Designing a minibinder against a bacterial group-specific protein

The target was a group-specific protein from bacteria, or possibly one domain of it.

Target sequence: MDIYHIKTIKEWNMIETLKKQIEDSYYWDARVKALDCNYFGDEVKLVYEDNDEEIIYQFEGCYKIKIEHSIECPKDTPSKELRVTQIPYFMQDVEVNEVILGDKRYLEFKINMYPIELYIVCSKFTIC

Starting binder: HNPFPAIIINIFDAMSLLRQEAKVAGGERKKKILKAIELLDEAKDITMELNKETRKEDKAEWRKENQ

The two are predicted to dock like this:
Amino acid sequence: MDIYHIKTIKEWNMIETLKKQIEDSYYWDARVKALDCNYFGDEVKLVYEDNDEEIIYQFEGCYKIKIEHSIECPKDTPSKELRVTQIPYFMQDVEVNEVILGDKRYLEFKINMYPIELYIVCSKFTIC
Amino acid sequence: HNPFPAIIINIFDAMSLLRQEAKVAGGERKKKILKAIELLDEAKDITMELNKETRKEDKAEWRKENQ
Repeated sequence: MDIYHIKTIKEWNMIETLKKQIEDSYYWDARVKALDCNYFGDEVKLVYEDNDEEIIYQFEGCYKIKIEHSIECPKDTPSKELRVTQIPYFMQDVEVNEVILGDKRYLEFKINMYPIELYIVCSKFTIC
Repeated sequence: HNPFPAIIINIFDAMSLLRQEAKVAGGERKKKILKAIELLDEAKDITMELNKETRKEDKAEWRKENQ
């Protein structure tokens, strides 16, 4: 049985504030420019374009990272050889929830940027 | 509804299949396949721009409805 702590209205409002920040970034259909996994997976950086600007999702203190890359057609051109302007990954859906593991609170992300599905559990998330 | 992400992905997949065919083709057949890839690459650039334009319009409309 999971110990789920709905502790205070302030804590509930923090997750809802984060959901609103994500929605306000207006990620839908944005072309993904980069997905970087640093420090053996402790940090993840996801970059997508917004007109002529970049939006950066920064994930820190990552407890779990799963990247599923499912291509329907066999691919013979490595992604590193694609022109940056032709990278064909698009932000489709971002879900965030709070999860409690042991006595600590984490953020659970499910991100669809077909054909990549990204799952991250982390302690800190920021949008720049 | 923005259709361009799906269109772009389909163009990319078509180019990948053509590259596989080019590996086993020779002579004039290979030249035709390489030309088709070139044309699809140009179409991909155009559809990337269309996606940016459509997204910009959709975002502006979303902002009006969520103010």

All structures and binding outcomes here come from computation rather than measurement.

Round 1 made the substitutions N2K, P5M, R55N and D58F, and the binder was predicted to bind far more loosely. Its R55 had hydrogen-bonded to the backbone of target Y26 and W28 and formed a salt bridge with target D50, a span probably too long for asparagine. The variant could not be placed reliably, so the cause stayed uncertain, and the start remained the working design.

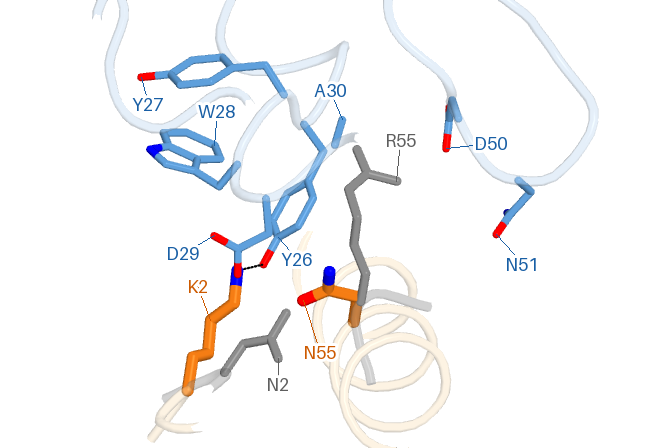
R55N and N2K near target Y26, W28, D29 and D50, with old side chains gray, new ones orange and target residues blue. Throughout, dashed lines are the polar contacts of just the one model drawn; a bond that most other predictions lack is treated as absent in the text.

In round 2, the predicted grip of the R19F, D58I and K59N variant loosened. Binder R19 had rested against target D76, and binder K59 had paired with target D50. Removing positive charges beside these acids may have hurt, though no dependable pose emerged to confirm it.

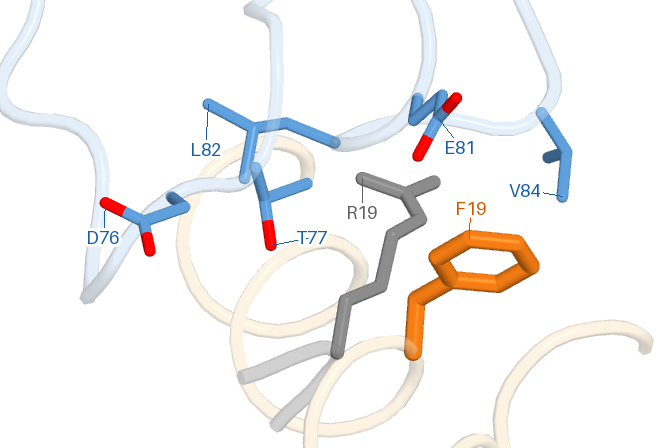
R19F beside target D76, T77 and L82.

Round 3 benchmarked I8M, S16Q and R19H against the working design, and predicted binding ranked about equally. Binder M8 reached target P88 as well as F90, and binder Q16 met target L82. Meanwhile, position 19 lost target D76 and binder I9 lost target F90. Gains and losses may have cancelled, and nothing was kept.

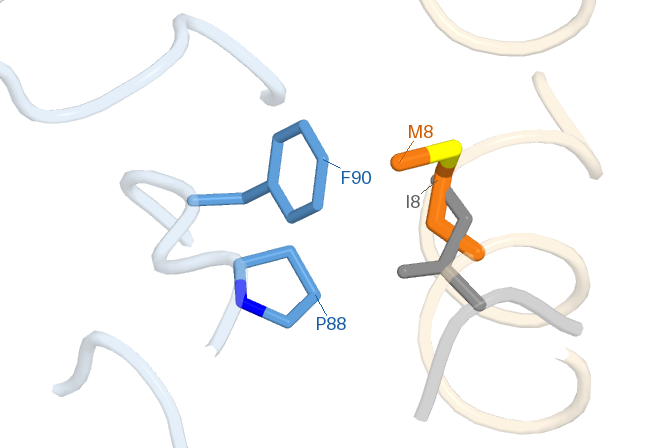
I8M beside target P88 and F90.

With K23S in round 4, the binder was expected to bind much as before. The lysine had only grazed target D76, so the short serine, which made no lasting contact, seemingly gave up little.

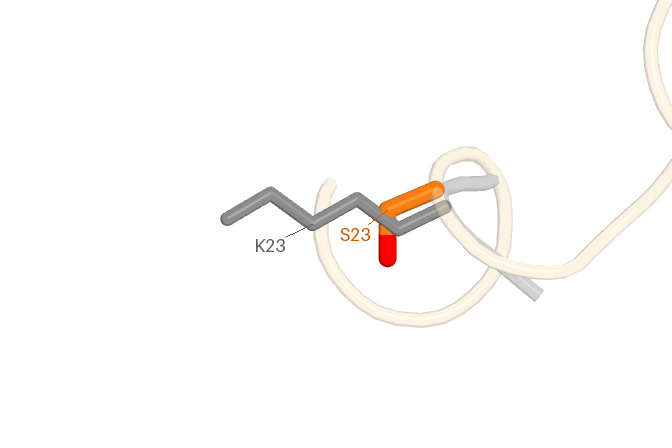
K23S, with the old binder laid onto the new pose and no target residue close enough to draw.

Round 5 tried P5K, L17I and K52N, and the modelled grip loosened. Like the proline, binder K5 lay against target D29 and F90, and it added a salt bridge to that aspartate. However, binder N2 lost its hydrogen bond to the same residue, so one interaction may have displaced another. Position 17 still touched target C73, and position 52 remained peripheral.

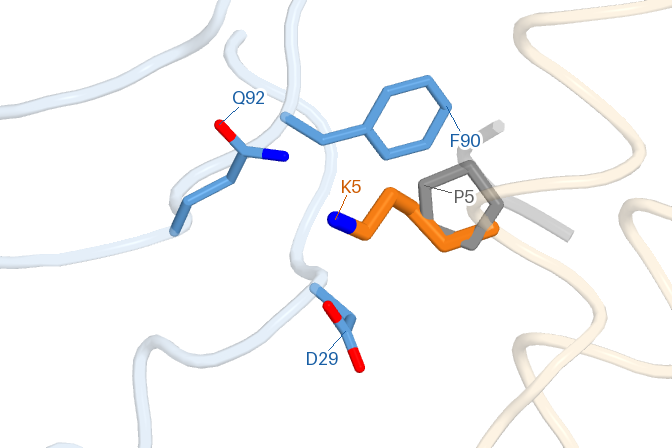
P5K among target D29, F90 and Q92.

In round 6, K23R ranked about level with the working design for predicted binding. A glancing contact with target D76 became one with target T77, and the positive charge was unchanged. The lysine stayed.

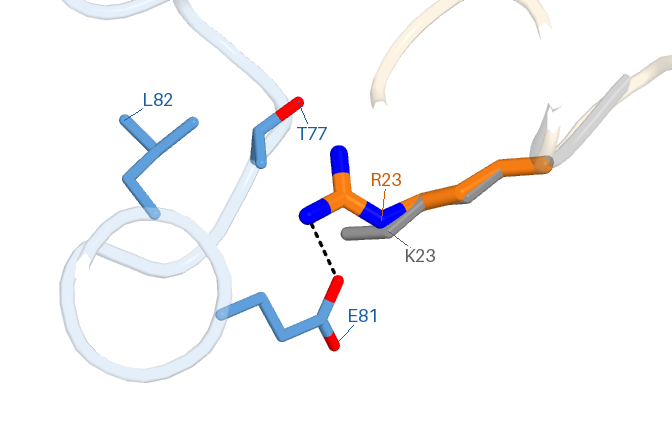
K23R near target T77, E81 and L82, with the old binder laid onto the new pose.

Once round 7 introduced P5Y, K56Y and K59Y, the binder was predicted to hold far more loosely. Tyrosine may have been too bulky where binder P5 met target D29 and F90, and it could not reproduce the salt bridge from binder K59 to target D50. Without a trustworthy pose, both explanations remained guesses.

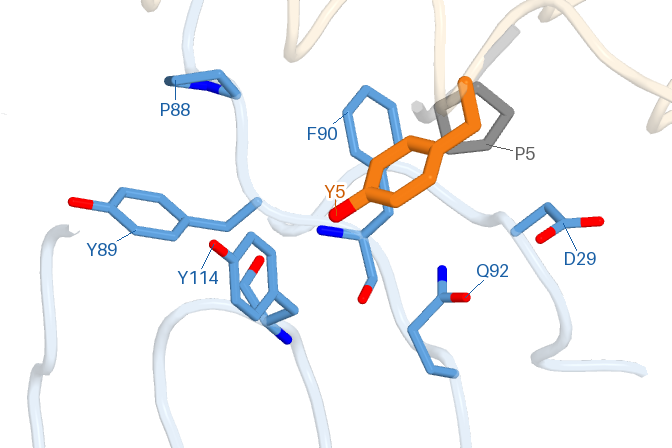
P5Y near target D29, F90 and Y114, with the variant laid onto the earlier design's pose.

The computed grip of round 8's K52R variant neither tightened nor loosened appreciably. On the binder's second helix, lysine had skimmed target E49, N51 and D52, while arginine skimmed only E49. Neither engaged this acidic patch firmly, and the substitution was dropped.

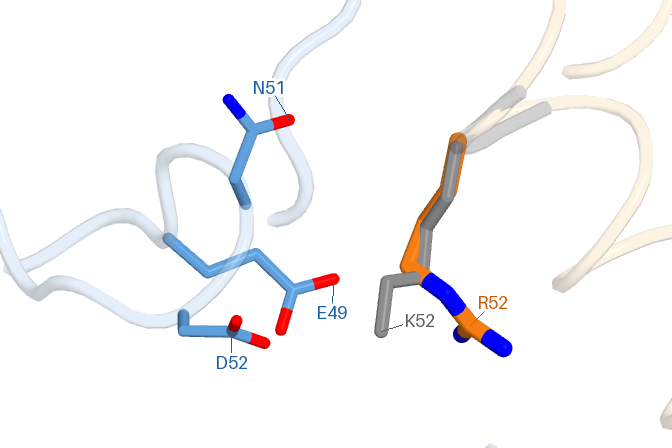
K52R near target E49, N51 and D52.

Round 9 set K44M against the working design, and it ranked higher for predicted binding. Methionine gave up the lysine's hydrogen bond to the backbone of target Q86 but still lay against that residue, while binder Q20 gained contact with target D76. An uncharged chain may be cheaper to shield from water at this spot on the second helix. The variant became the working design.

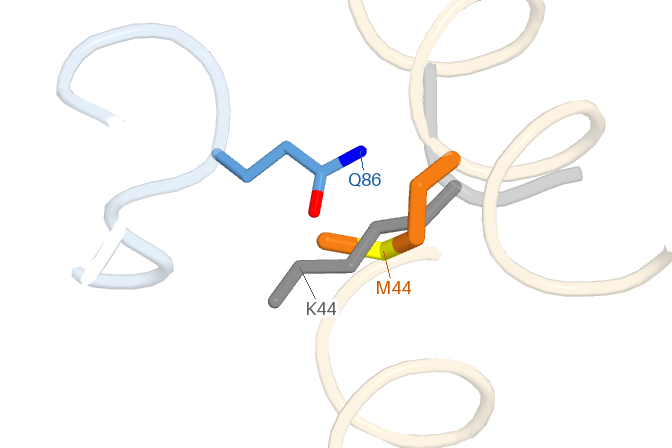
K44M beside target Q86.

With F12W in round 10, the binder was predicted to bind about as before. The larger ring on the first helix kept target L82 and P88 and reached target K75, which binder D13 and S16 also engaged. Perhaps offsetting this, binder I9 and W62 lost target F90 and D24, respectively. The working design was unchanged.

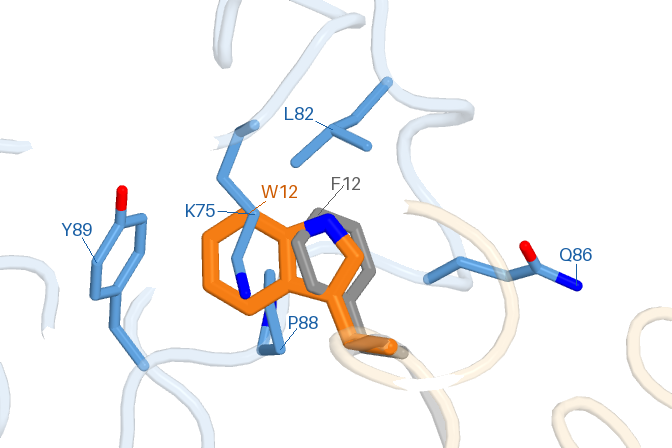
F12W among target K75, L82 and P88.

Round 11 combined N2L, P5F, M48E and D58E, and the predicted grip loosened sharply. Binder M48 had nestled against target R31, Q86 and F90. Glutamate might suit the arginine, but burying its charge beside an aromatic ring could be costly, as could extra bulk at binder position 5. No reliable pose was available to test either idea.

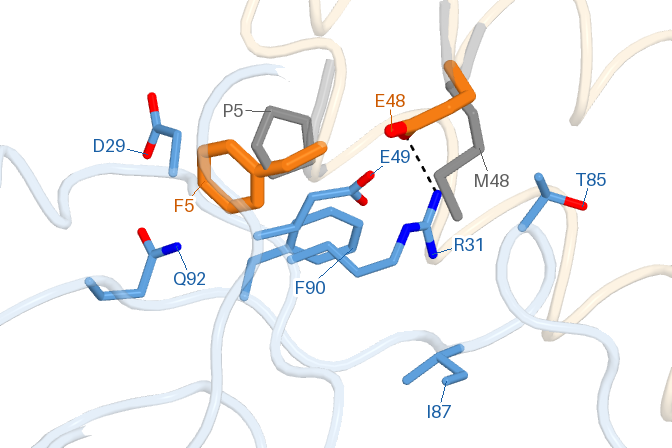
M48E and P5F near target D29, R31 and F90.

In round 12, the A6K, I9V and F12W variant outranked the working design for predicted binding. Binder K6 formed a salt bridge with target E72, where alanine had made no steady contact. The smaller V9 touched target Y114 and P115 instead of F90 and Y114. Binder W12 went beyond target L82 and P88 to meet C73, P74, S79 and Y89, and hydrogen-bonded to the backbone of target T77.

Tryptophan's ring offers a hydrogen-bond donor that phenylalanine's lacks, but F12W alone had made little difference, so its companions may have helped it settle. All three were carried forward.

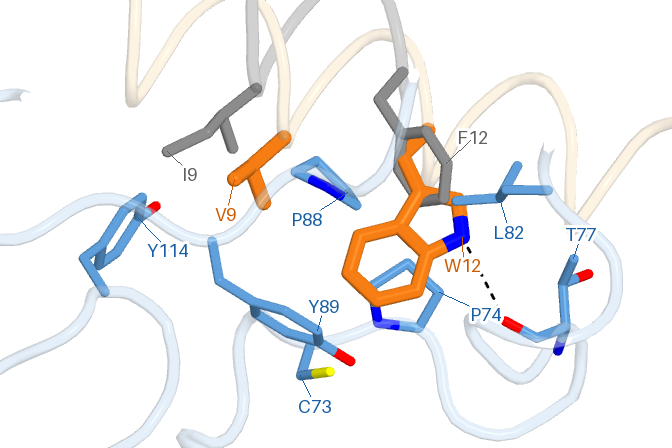
F12W and I9V among target P74, T77, L82, P88 and Y114.

After P3K in round 13, the binder was expected to hold the target as before. Neither proline nor lysine made steady contact from this spot near the binder's N-terminus, and the substitution was set aside.

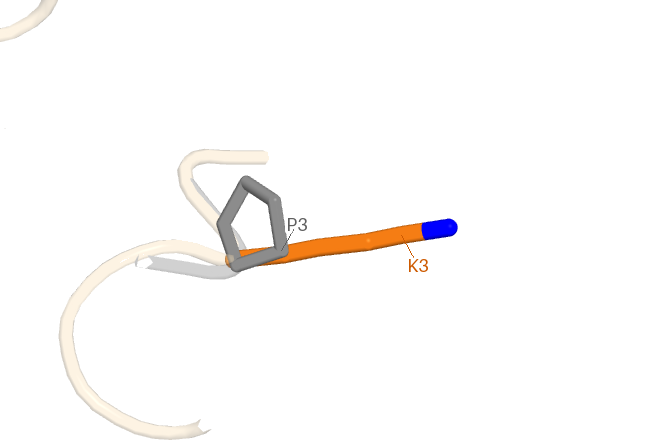
P3K, with no target residue close enough to draw.

Round 14 brought V9M, D45V and K56V, and the modelled grip slackened greatly. Binder D45 had made a salt bridge with target R83 and a hydrogen bond with target Q86, whereas valine simply leaned on target T85. Binder D41 and M48 also lost contacts with Q86. Disrupting this polar network plausibly outweighed binder M9's added reach to target P88.

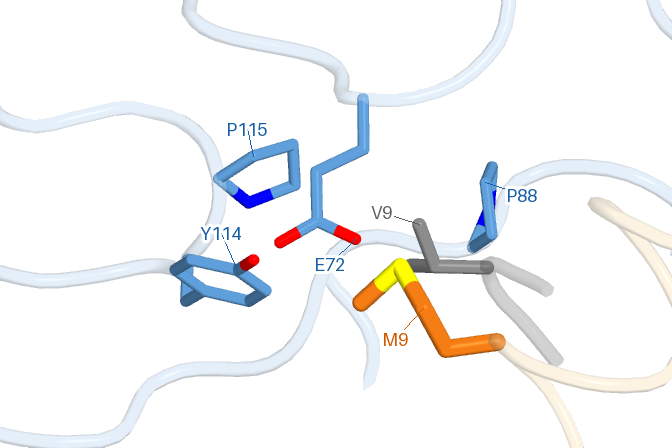
V9M among target E72, P88, Y114 and P115.

Benchmarked against the working design, round 15's K6S, D13H, K52R and R55L variant ranked far lower for predicted binding. Binder L55 still touched target Y26 and A30 but lacked arginine's hydrogen bonds to the target backbone and its salt bridge to target D50. Binder S6 surrendered the bridge to target E72. A new hydrogen bond from binder H13 to that glutamate's backbone apparently could not compensate.

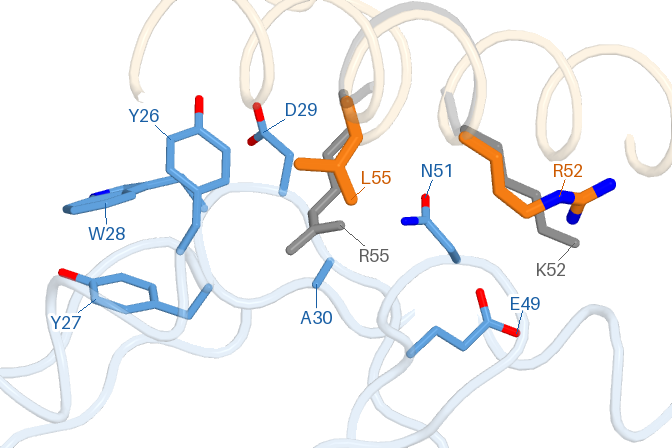
R55L and K52R near target Y26, W28, A30 and E49.

With I8V, R19Y and R55M in round 16, the binder was predicted to bind far more loosely. Binder V8 touched target P88 and F90, and binder Y19 found no steady partner. Like leucine, M55 retained only contact with target Y26 and A30. This suggested that arginine's charged tip mattered, although position 55 was never changed alone.

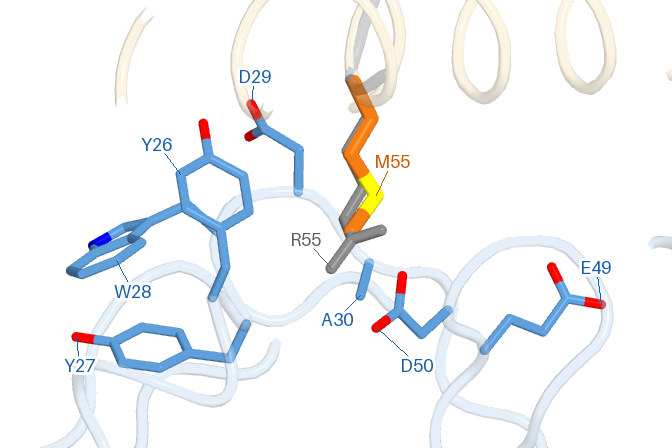
R55M near target Y26, W28, A30 and D50.

In round 17, the predicted grip of the K6W, K59R and R63I variant loosened. Binder R59 preserved the salt bridge to target D50, and position 63 had no steady contact before or after. Likelier causes were the loss of binder K6's bridge to target E72 and the slipping of binder V9 and M48 from target P115 and P88.

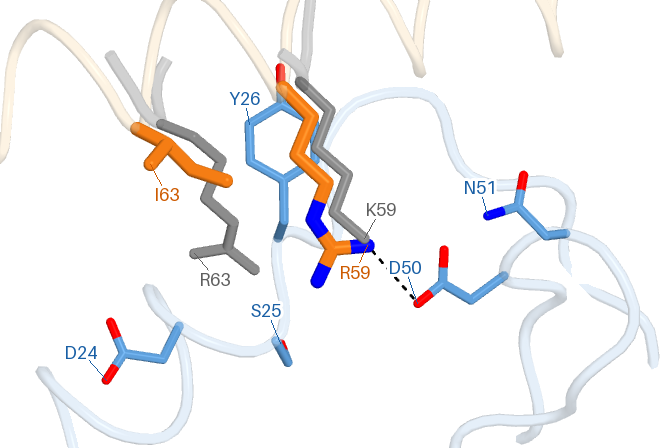
K59R and R63I near target D24, Y26 and D50.

Round 18 compared P3K, D13I, L17E and V24T with the working design, and the variant ranked higher for predicted binding. Binder D13 had touched target P74, whereas I13 made a hydrophobic contact with target I71, and binder S16 gained target D76. The other substituted positions had no steady contacts, making D13I a plausible but unproven contributor. All four were kept.

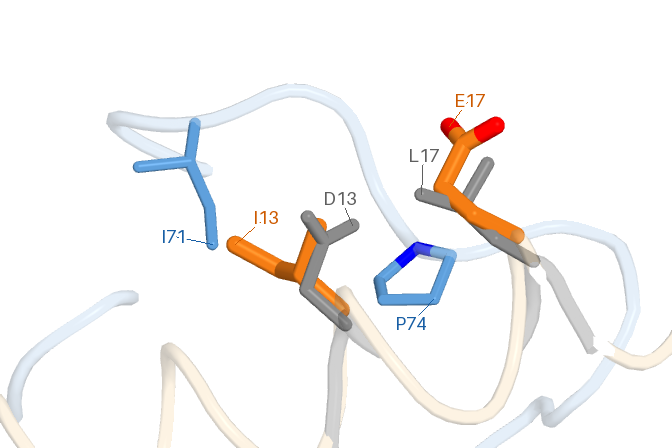
D13I and L17E with target I71 and P74.

That variant was the best overall, with predicted binding far better than the start. It carried P3K, A6K, I9V, F12W, D13I, L17E, V24T and K44M.

Final binder: HNKFPKIIVNIWIAMSELRQEAKTAGGERKKKILKAIELLDEAMDITMELNKETRKEDKAEWRKENQ

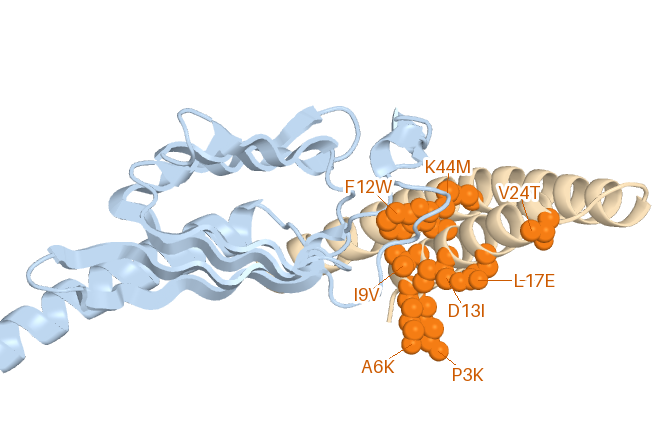
The final complex, with the target pale blue, the binder pale orange and side chains that differ from the start as orange spheres.

On the binder's first helix, the predictions favored a largely hydrophobic face: compact P5 and I8 against target F90, V9 against target Y114 and P115, and I13 against target I71. In that company, binder W12 fitted among target P74, L82, P88 and Y89. Polar residues completed the face, with K6 pairing with target E72 and S16 hydrogen-bonding to the target backbone from K75 to T77.

On the second helix, they favored acidic D41 and D45 facing target R83 and Q86, with methionines at 44 and 48 against that same glutamine. Farther along, they favored R55 for the backbone of target Y26 and W28, and positive charges at 55 and 59 for target D50.

Variants that replaced binder P5, put a charge at 48, or removed the charge of K6, D45, R55 or K59 were all predicted to bind more weakly. Each carried other substitutions too, so these are changes to avoid provisionally rather than proven causes.